# Tuning a minibinder against a Caulobacter PilZ domain

Our target is a PilZ domain-containing protein from Caulobacter: MVEPSGAERRAHPRMPAARKIYVVDDPRSWKCSLLDVAEKGARLSTAGSASPPDQFVFVDAGGRRVHLAQVVWRSGAEVGVQFLRTERIGPRAGGAAGALEIARKFAASPASDGPR

We start from this 77-residue minibinder: SPEEFTEESMFAMMSEYGFDKEEFEEFKRILEEADGDLDKFVELNQEFMRKARKKHGLSSLELMVLLFNIYFLYVNQ

Co-folded model of the target and the binder:
Amino acid sequence: MVEPSGAERRAHPRMPAARKIYVVDDPRSWKCSLLDVAEKGARLSTAGSASPPDQFVFVDAGGRRVHLAQVVWRSGAEVGVQFLRTERIGPRAGGAAGALEIARKFAASPASDGPR
Amino acid sequence: SPEEFTEESMFAMMSEYGFDKEEFEEFKRILEEADGDLDKFVELNQEFMRKARKKHGLSSLELMVLLFNIYFLYVNQ
Repeated sequence: MVEPSGAERRAHPRMPAARKIYVVDDPRSWKCSLLDVAEKGARLSTAGSASPPDQFVFVDAGGRRVHLAQVVWRSGAEVGVQFLRTERIGPRAGGAAGALEIARKFAASPASDGPR
Repeated sequence: SPEEFTEESMFAMMSEYGFDKEEFEEFKRILEEADGDLDKFVELNQEFMRKARKKHGLSSLELMVLLFNIYFLYVNQ
């Protein structure tokens, strides 16, 4: 068993979570359980849902974030992801203009379908 | 004030992606029915998004980000 380093545990703890997030895998999106989250990644449960693709958009409405996520490991019904990009959403994200900019940034990502 | 959320700004956002007045009114009903309940909004929004993807050729990502930001502006007003 690999243990995290003492410095890693103290500096960037894995925080337990009890909320759902959206996996966006066009043309579908669905909910997964967020098991824990840190600044640079998260652990998800896919029990009772589809498994995400290797790269996907991770919408965390409760955390008010959208991430471009990369799967870094899979084990049973659990998936570990690294966040390649993170954008804030909600009332403090620049209003209507900010929402459009966020959509354009993610549509331009190589991992998304992009606008037509 | 420049940060005020208005019905006009919401319609302008949706019109940029080709939504018409009828679709805008449908989305307003979804916001009202959800009544600030995020899980209910997500549930109701799925069918709206499915129809919108087919009609407008927009990705789930574009719709999710656009419509969630409108949702947060709406509940914060």

The site on the target spans strands bearing Tyr22, Val24, Val57 and Val59, a loop around Gly90, and a helical surface from Ala96 to Ala107. The binder lays helix 4 across it, flanked by helices 1 and 3. Each candidate carries one mutation of the parent, meaning the best design so far. All the structures and effects we will follow are computed, so treat them as plausible predictions that no measurement has checked.

## 1. L61I

L61I, in binder helix 4, is predicted to be tolerated, without benefit, so the parent stays. Leucine touches target Val57 and Phe106; isoleucine keeps Val57 and trades Phe106 for Leu68. One hydrophobic contact seems to stand in for another.

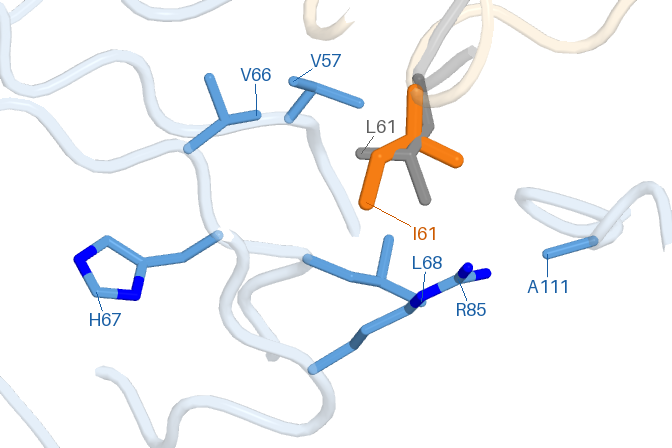
L61I near target Val57 and Leu68, with the old side chain gray, the new one orange and target residues blue. Each close-up shows one of several predicted models, with close polar atoms joined by dashes; the description keeps to bonds found in a majority of the models.

## 2. E62K

With E62K, one position along, the candidate is predicted to bind far more tightly and becomes the parent. Glutamate only grazes target Ala103 and Ala107. Lysine lies against Phe106 and Asp113 and hydrogen-bonds to the backbone of Ala107 and Ser109. A positive charge probably suits this spot, where a target helix ends near an acidic residue. Binder helix 1 also gains contacts with target Leu100 and Ala103.

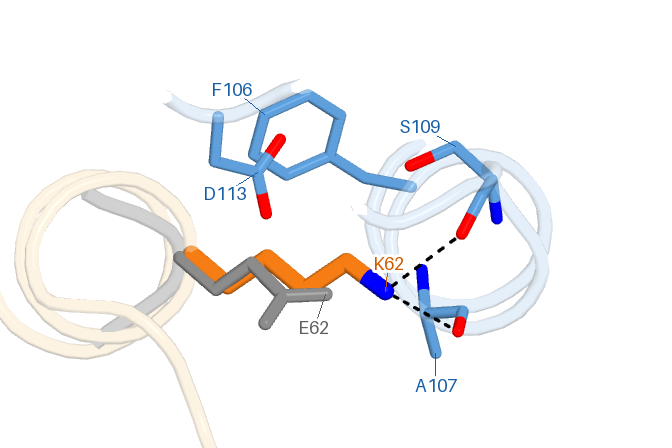
E62K with target Phe106, Ala107, Ser109 and Asp113.

## 3. L38I

L38I, in helix 3, is predicted to be advantageous, and we carry it forward. Leucine rests on target Tyr22, whereas isoleucine merely brushes Tyr22 and Ala61. The contacts do not explain this gain.

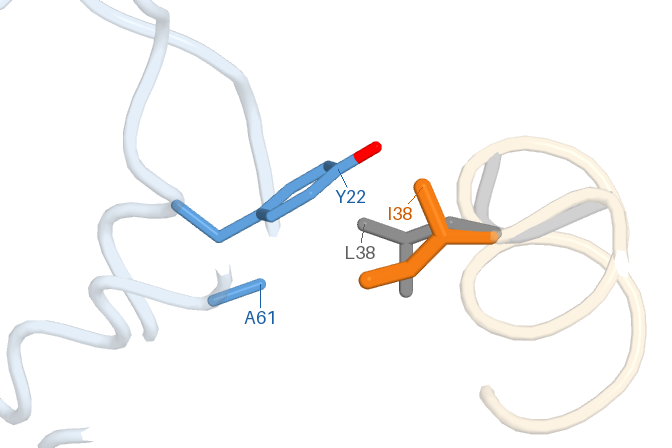
L38I beside target Tyr22 and Ala61.

## 4. K62E

K62E restores the glutamate, and this candidate is predicted to bind much more weakly. The side chain still reaches target Phe106 but loses Asp113 and the hydrogen bond to the Ser109 backbone. A carboxylate cannot donate that bond and is probably repelled by the aspartate. We keep lysine.

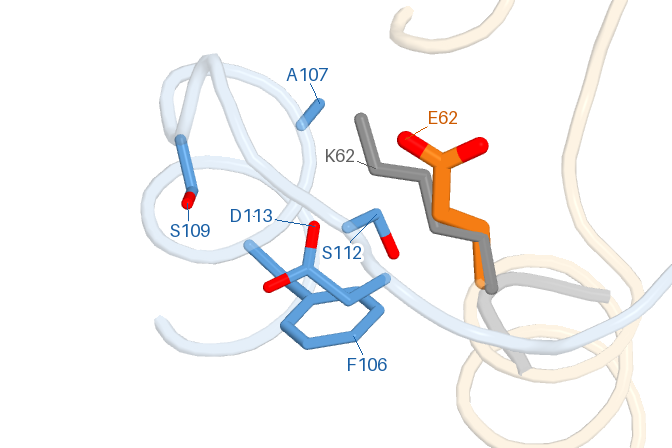
K62E among target Phe106, Ser109 and Asp113.

## 5. K62L

K62L is predicted to be very damaging, so lysine stays again. Leucine touches only target Ala107, giving up Phe106, Asp113 and the Ser109 bond, and helix 1 loses contacts too. Removing the negative charge is apparently not enough; the position seems to need a long, positive hydrogen-bond donor.

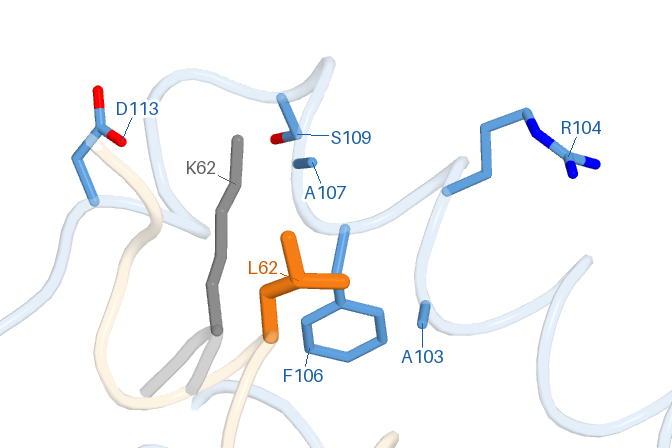
K62L with target Phe106, Ala107, Ser109 and Asp113.

## 6. E4I

E4I, early in helix 1, is predicted to leave binding about the same and is not kept. Glutamate just skims target Ala96, and isoleucine finds no lasting partner. Binder Glu3 loses its backbone bond to target Ala96, and binder Tyr17 lets go of target Ala103, at no evident cost.

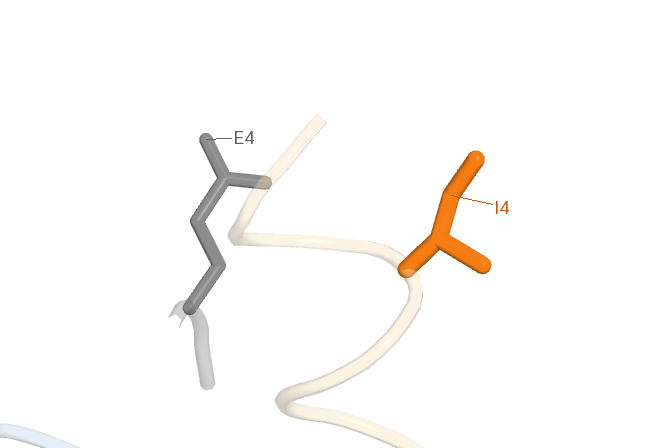
E4I, with no target residue close enough to be drawn.

## 7. V65Y

V65Y, in the middle of helix 4, is predicted to be severely damaging, and the parent stands. Valine nestles among target Val66, Glu87 and Phe106. The tyrosine candidate cannot be placed reliably on the target, so its contacts are uncertain. A reasonable guess is that the ring is too big for this space.

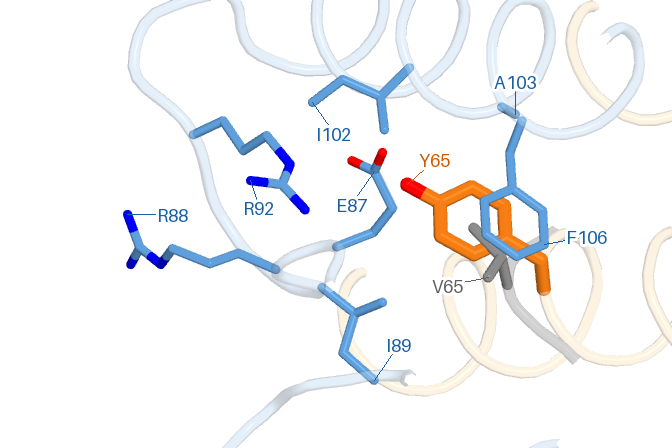
V65Y with target Glu87, Ile89, Ile102 and Phe106.

## 8. N76F

The N76F candidate is predicted to bind more weakly, and we set it aside. Asparagine, near the end of helix 4, touches target Pro91; phenylalanine keeps that and adds Arg64. Far away, binder Ser60 loses a hydrogen bond to the backbone of target Arg116. This edge may prefer a small polar residue, though the contacts leave the cause unclear.

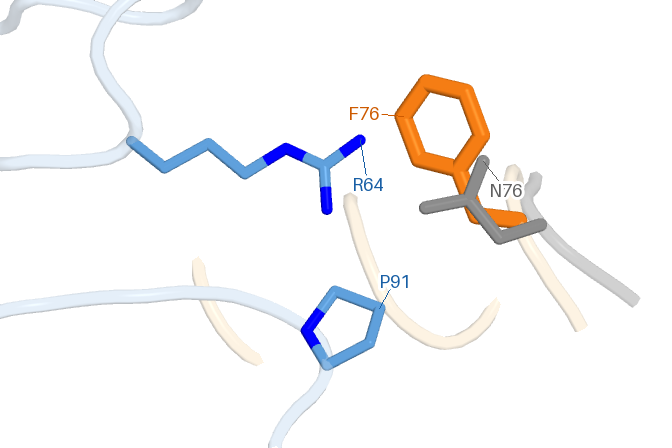
N76F beside target Arg64 and Pro91.

## 9. V42M

V42M, in helix 3, gives a candidate predicted to bind more tightly, and it is our new parent. Both residues lean on target Tyr22, but flexible methionine may fit the ring better. Elsewhere, binder Tyr17 gains a hydrogen bond to the backbone of target Ala107, and binder Met64 reaches target Val66, while bonds to target Ala96 and Arg116 disappear. The benefit may therefore be partly indirect.

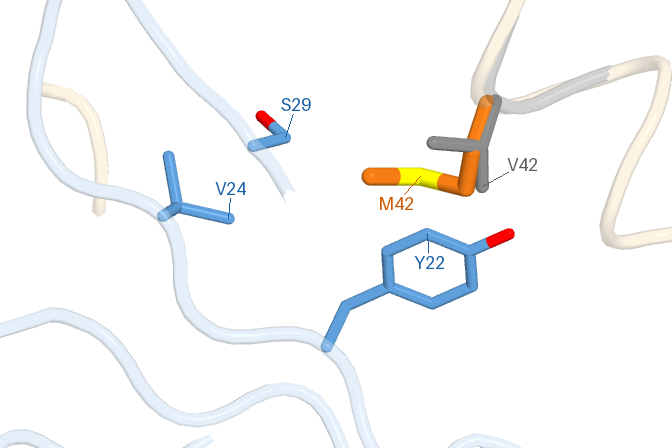
V42M with target Tyr22, Val24 and Ser29.

## 10. V65W

V65W is predicted to be highly damaging, so valine remains. Tryptophan keeps target Glu87 and Phe106, loses Val66, adds Ile89, Ile102 and Ala103, and hydrogen-bonds to the Arg88 backbone. Meanwhile, binder Met64 loses its contact with target Val66. Notice that touching more of the target need not help: as with tyrosine, bulk here probably disturbs the seating of helix 4.

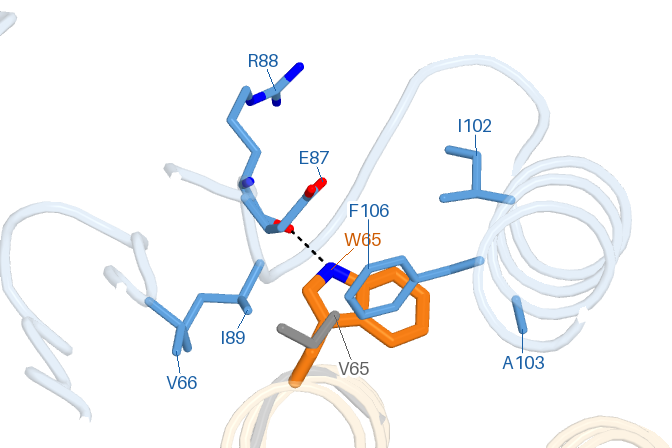
V65W among target Val66, Glu87, Arg88 and Phe106.

## 11. M42Y

With M42Y, the binder is predicted to bind more weakly, and we retain methionine. Tyrosine still meets target Tyr22, adds Lys31, and hydrogen-bonds to Ser29 and the Trp30 backbone. But the binder shifts, and helix 1 swaps hydrophobic contacts at target Ala96, Ala99 and Leu100 for a different set. That rearrangement may cost more than the new bonds return.

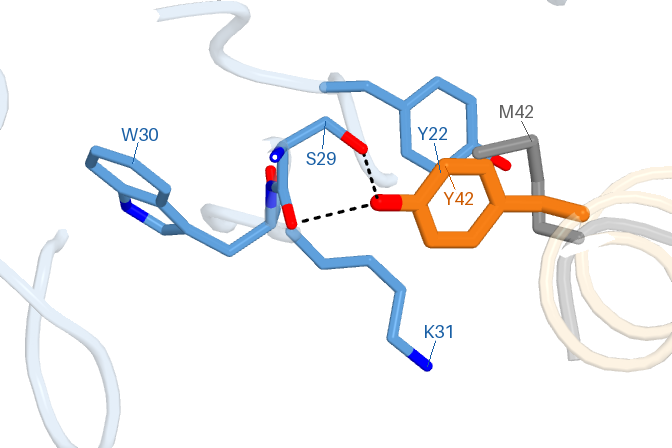
M42Y with target Tyr22, Ser29, Trp30 and Lys31.

## 12. K62R

K62R is predicted to be tolerated but no better, leaving the parent unchanged. Like lysine, arginine lies against target Phe106, though its backbone hydrogen bonding moves from Ala107 and Ser109 to Phe106. It forms a salt bridge with target Asp113, perhaps offset by approaching the target's positive Arg85. Either long, basic side chain seems to serve.

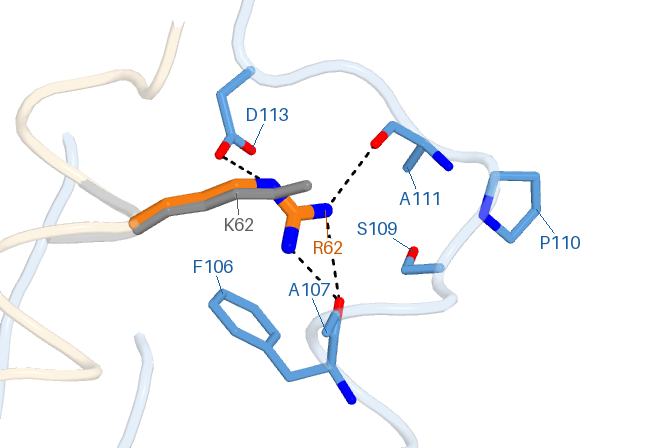
K62R near target Phe106, Ala107, Ser109 and Asp113.

## 13. S60F

S60F, at the start of helix 4, is predicted to be strongly damaging and is dropped. Serine sits against target Val57. Phenylalanine covers both Val57 and Val24, and binder Met64 loses those same partners. The ring appears to displace a neighbor that already fits well.

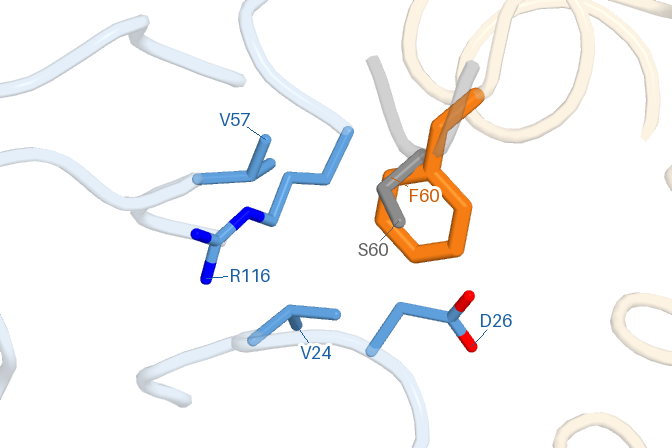
S60F with target Val24, Asp26 and Val57.

## 14. E16Q

For E16Q, in helix 1, predicted binding is about unchanged, and we stay with glutamate. Glutamine preserves the contact with target Arg104 but gives up the salt bridge. That charge pair seems to contribute little, as is common when water competes for both partners.

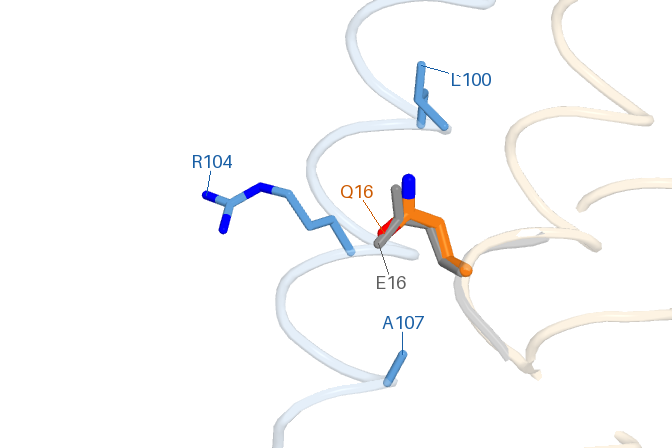
E16Q beside target Leu100, Arg104 and Ala107.

## 15. N69H

The N69H candidate is predicted to bind more weakly and is not carried forward. Both side chains reach from helix 4 to target Ile89, but asparagine hydrogen-bonds to the backbone of Gly90, and histidine to that of Arg88. The smaller amide probably matches the geometry of this loop better.

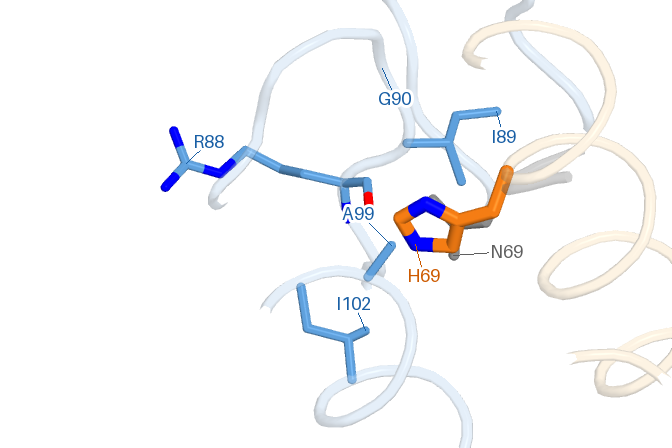
N69H with target Arg88, Ile89 and Gly90.

## 16. L61M

L61M is predicted to be tolerated, with no gain, so leucine stays. In this parent, leucine touches target Phe106 and Asp113. Methionine instead reaches Val57, Val66, His67, Leu68, Arg85 and Glu87. Together with isoleucine, it suggests that this position accepts several hydrophobic shapes.

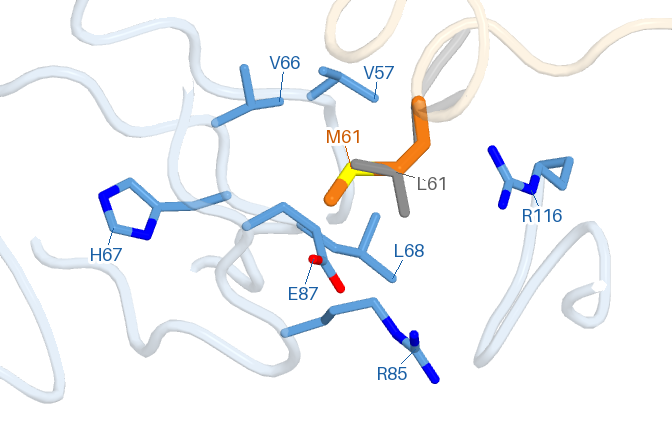
L61M among target Val57, Val66, His67, Leu68, Arg85 and Glu87.

## What the target wants

The best design combines L38I+V42M+E62K and is predicted to bind far more tightly than the start, with a confidently modelled interface. Here is its sequence: SPEEFTEESMFAMMSEYGFDKEEFEEFKRILEEADGDIDKFMELNQEFMRKARKKHGLSSLKLMVLLFNIYFLYVNQ

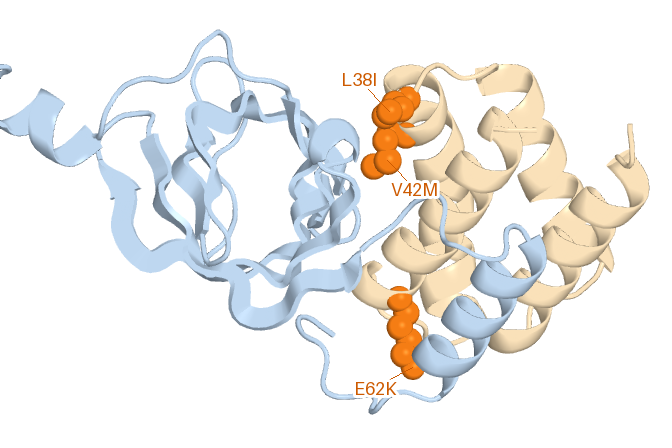
The whole final complex, with the target pale blue, the binder pale orange and the side chains of L38I+V42M+E62K as orange spheres.

The predictions favor an interface carried by binder helix 4. Its Met64, Val65, Phe68 and Phe72 cover the target's strand valines, Ile89 and Phe106, while its Asn69 bonds to the backbone of target Gly90. Binder position 62 needs lysine or arginine to meet the target backbone near Asp113; glutamate and leucine fare far worse. On helix 3, the models prefer isoleucine at 38 and methionine at 42, near target Tyr22. Binder positions 4, 16 and 61 accept the mutations tried.

The predictions argue against aromatic rings at binder positions 60 and 65 above all, and also at 42, 69 and 76. They favor keeping Ser60 and Val65 small and Asn69 and Asn76 as compact amides, even where a larger side chain would touch more of the target.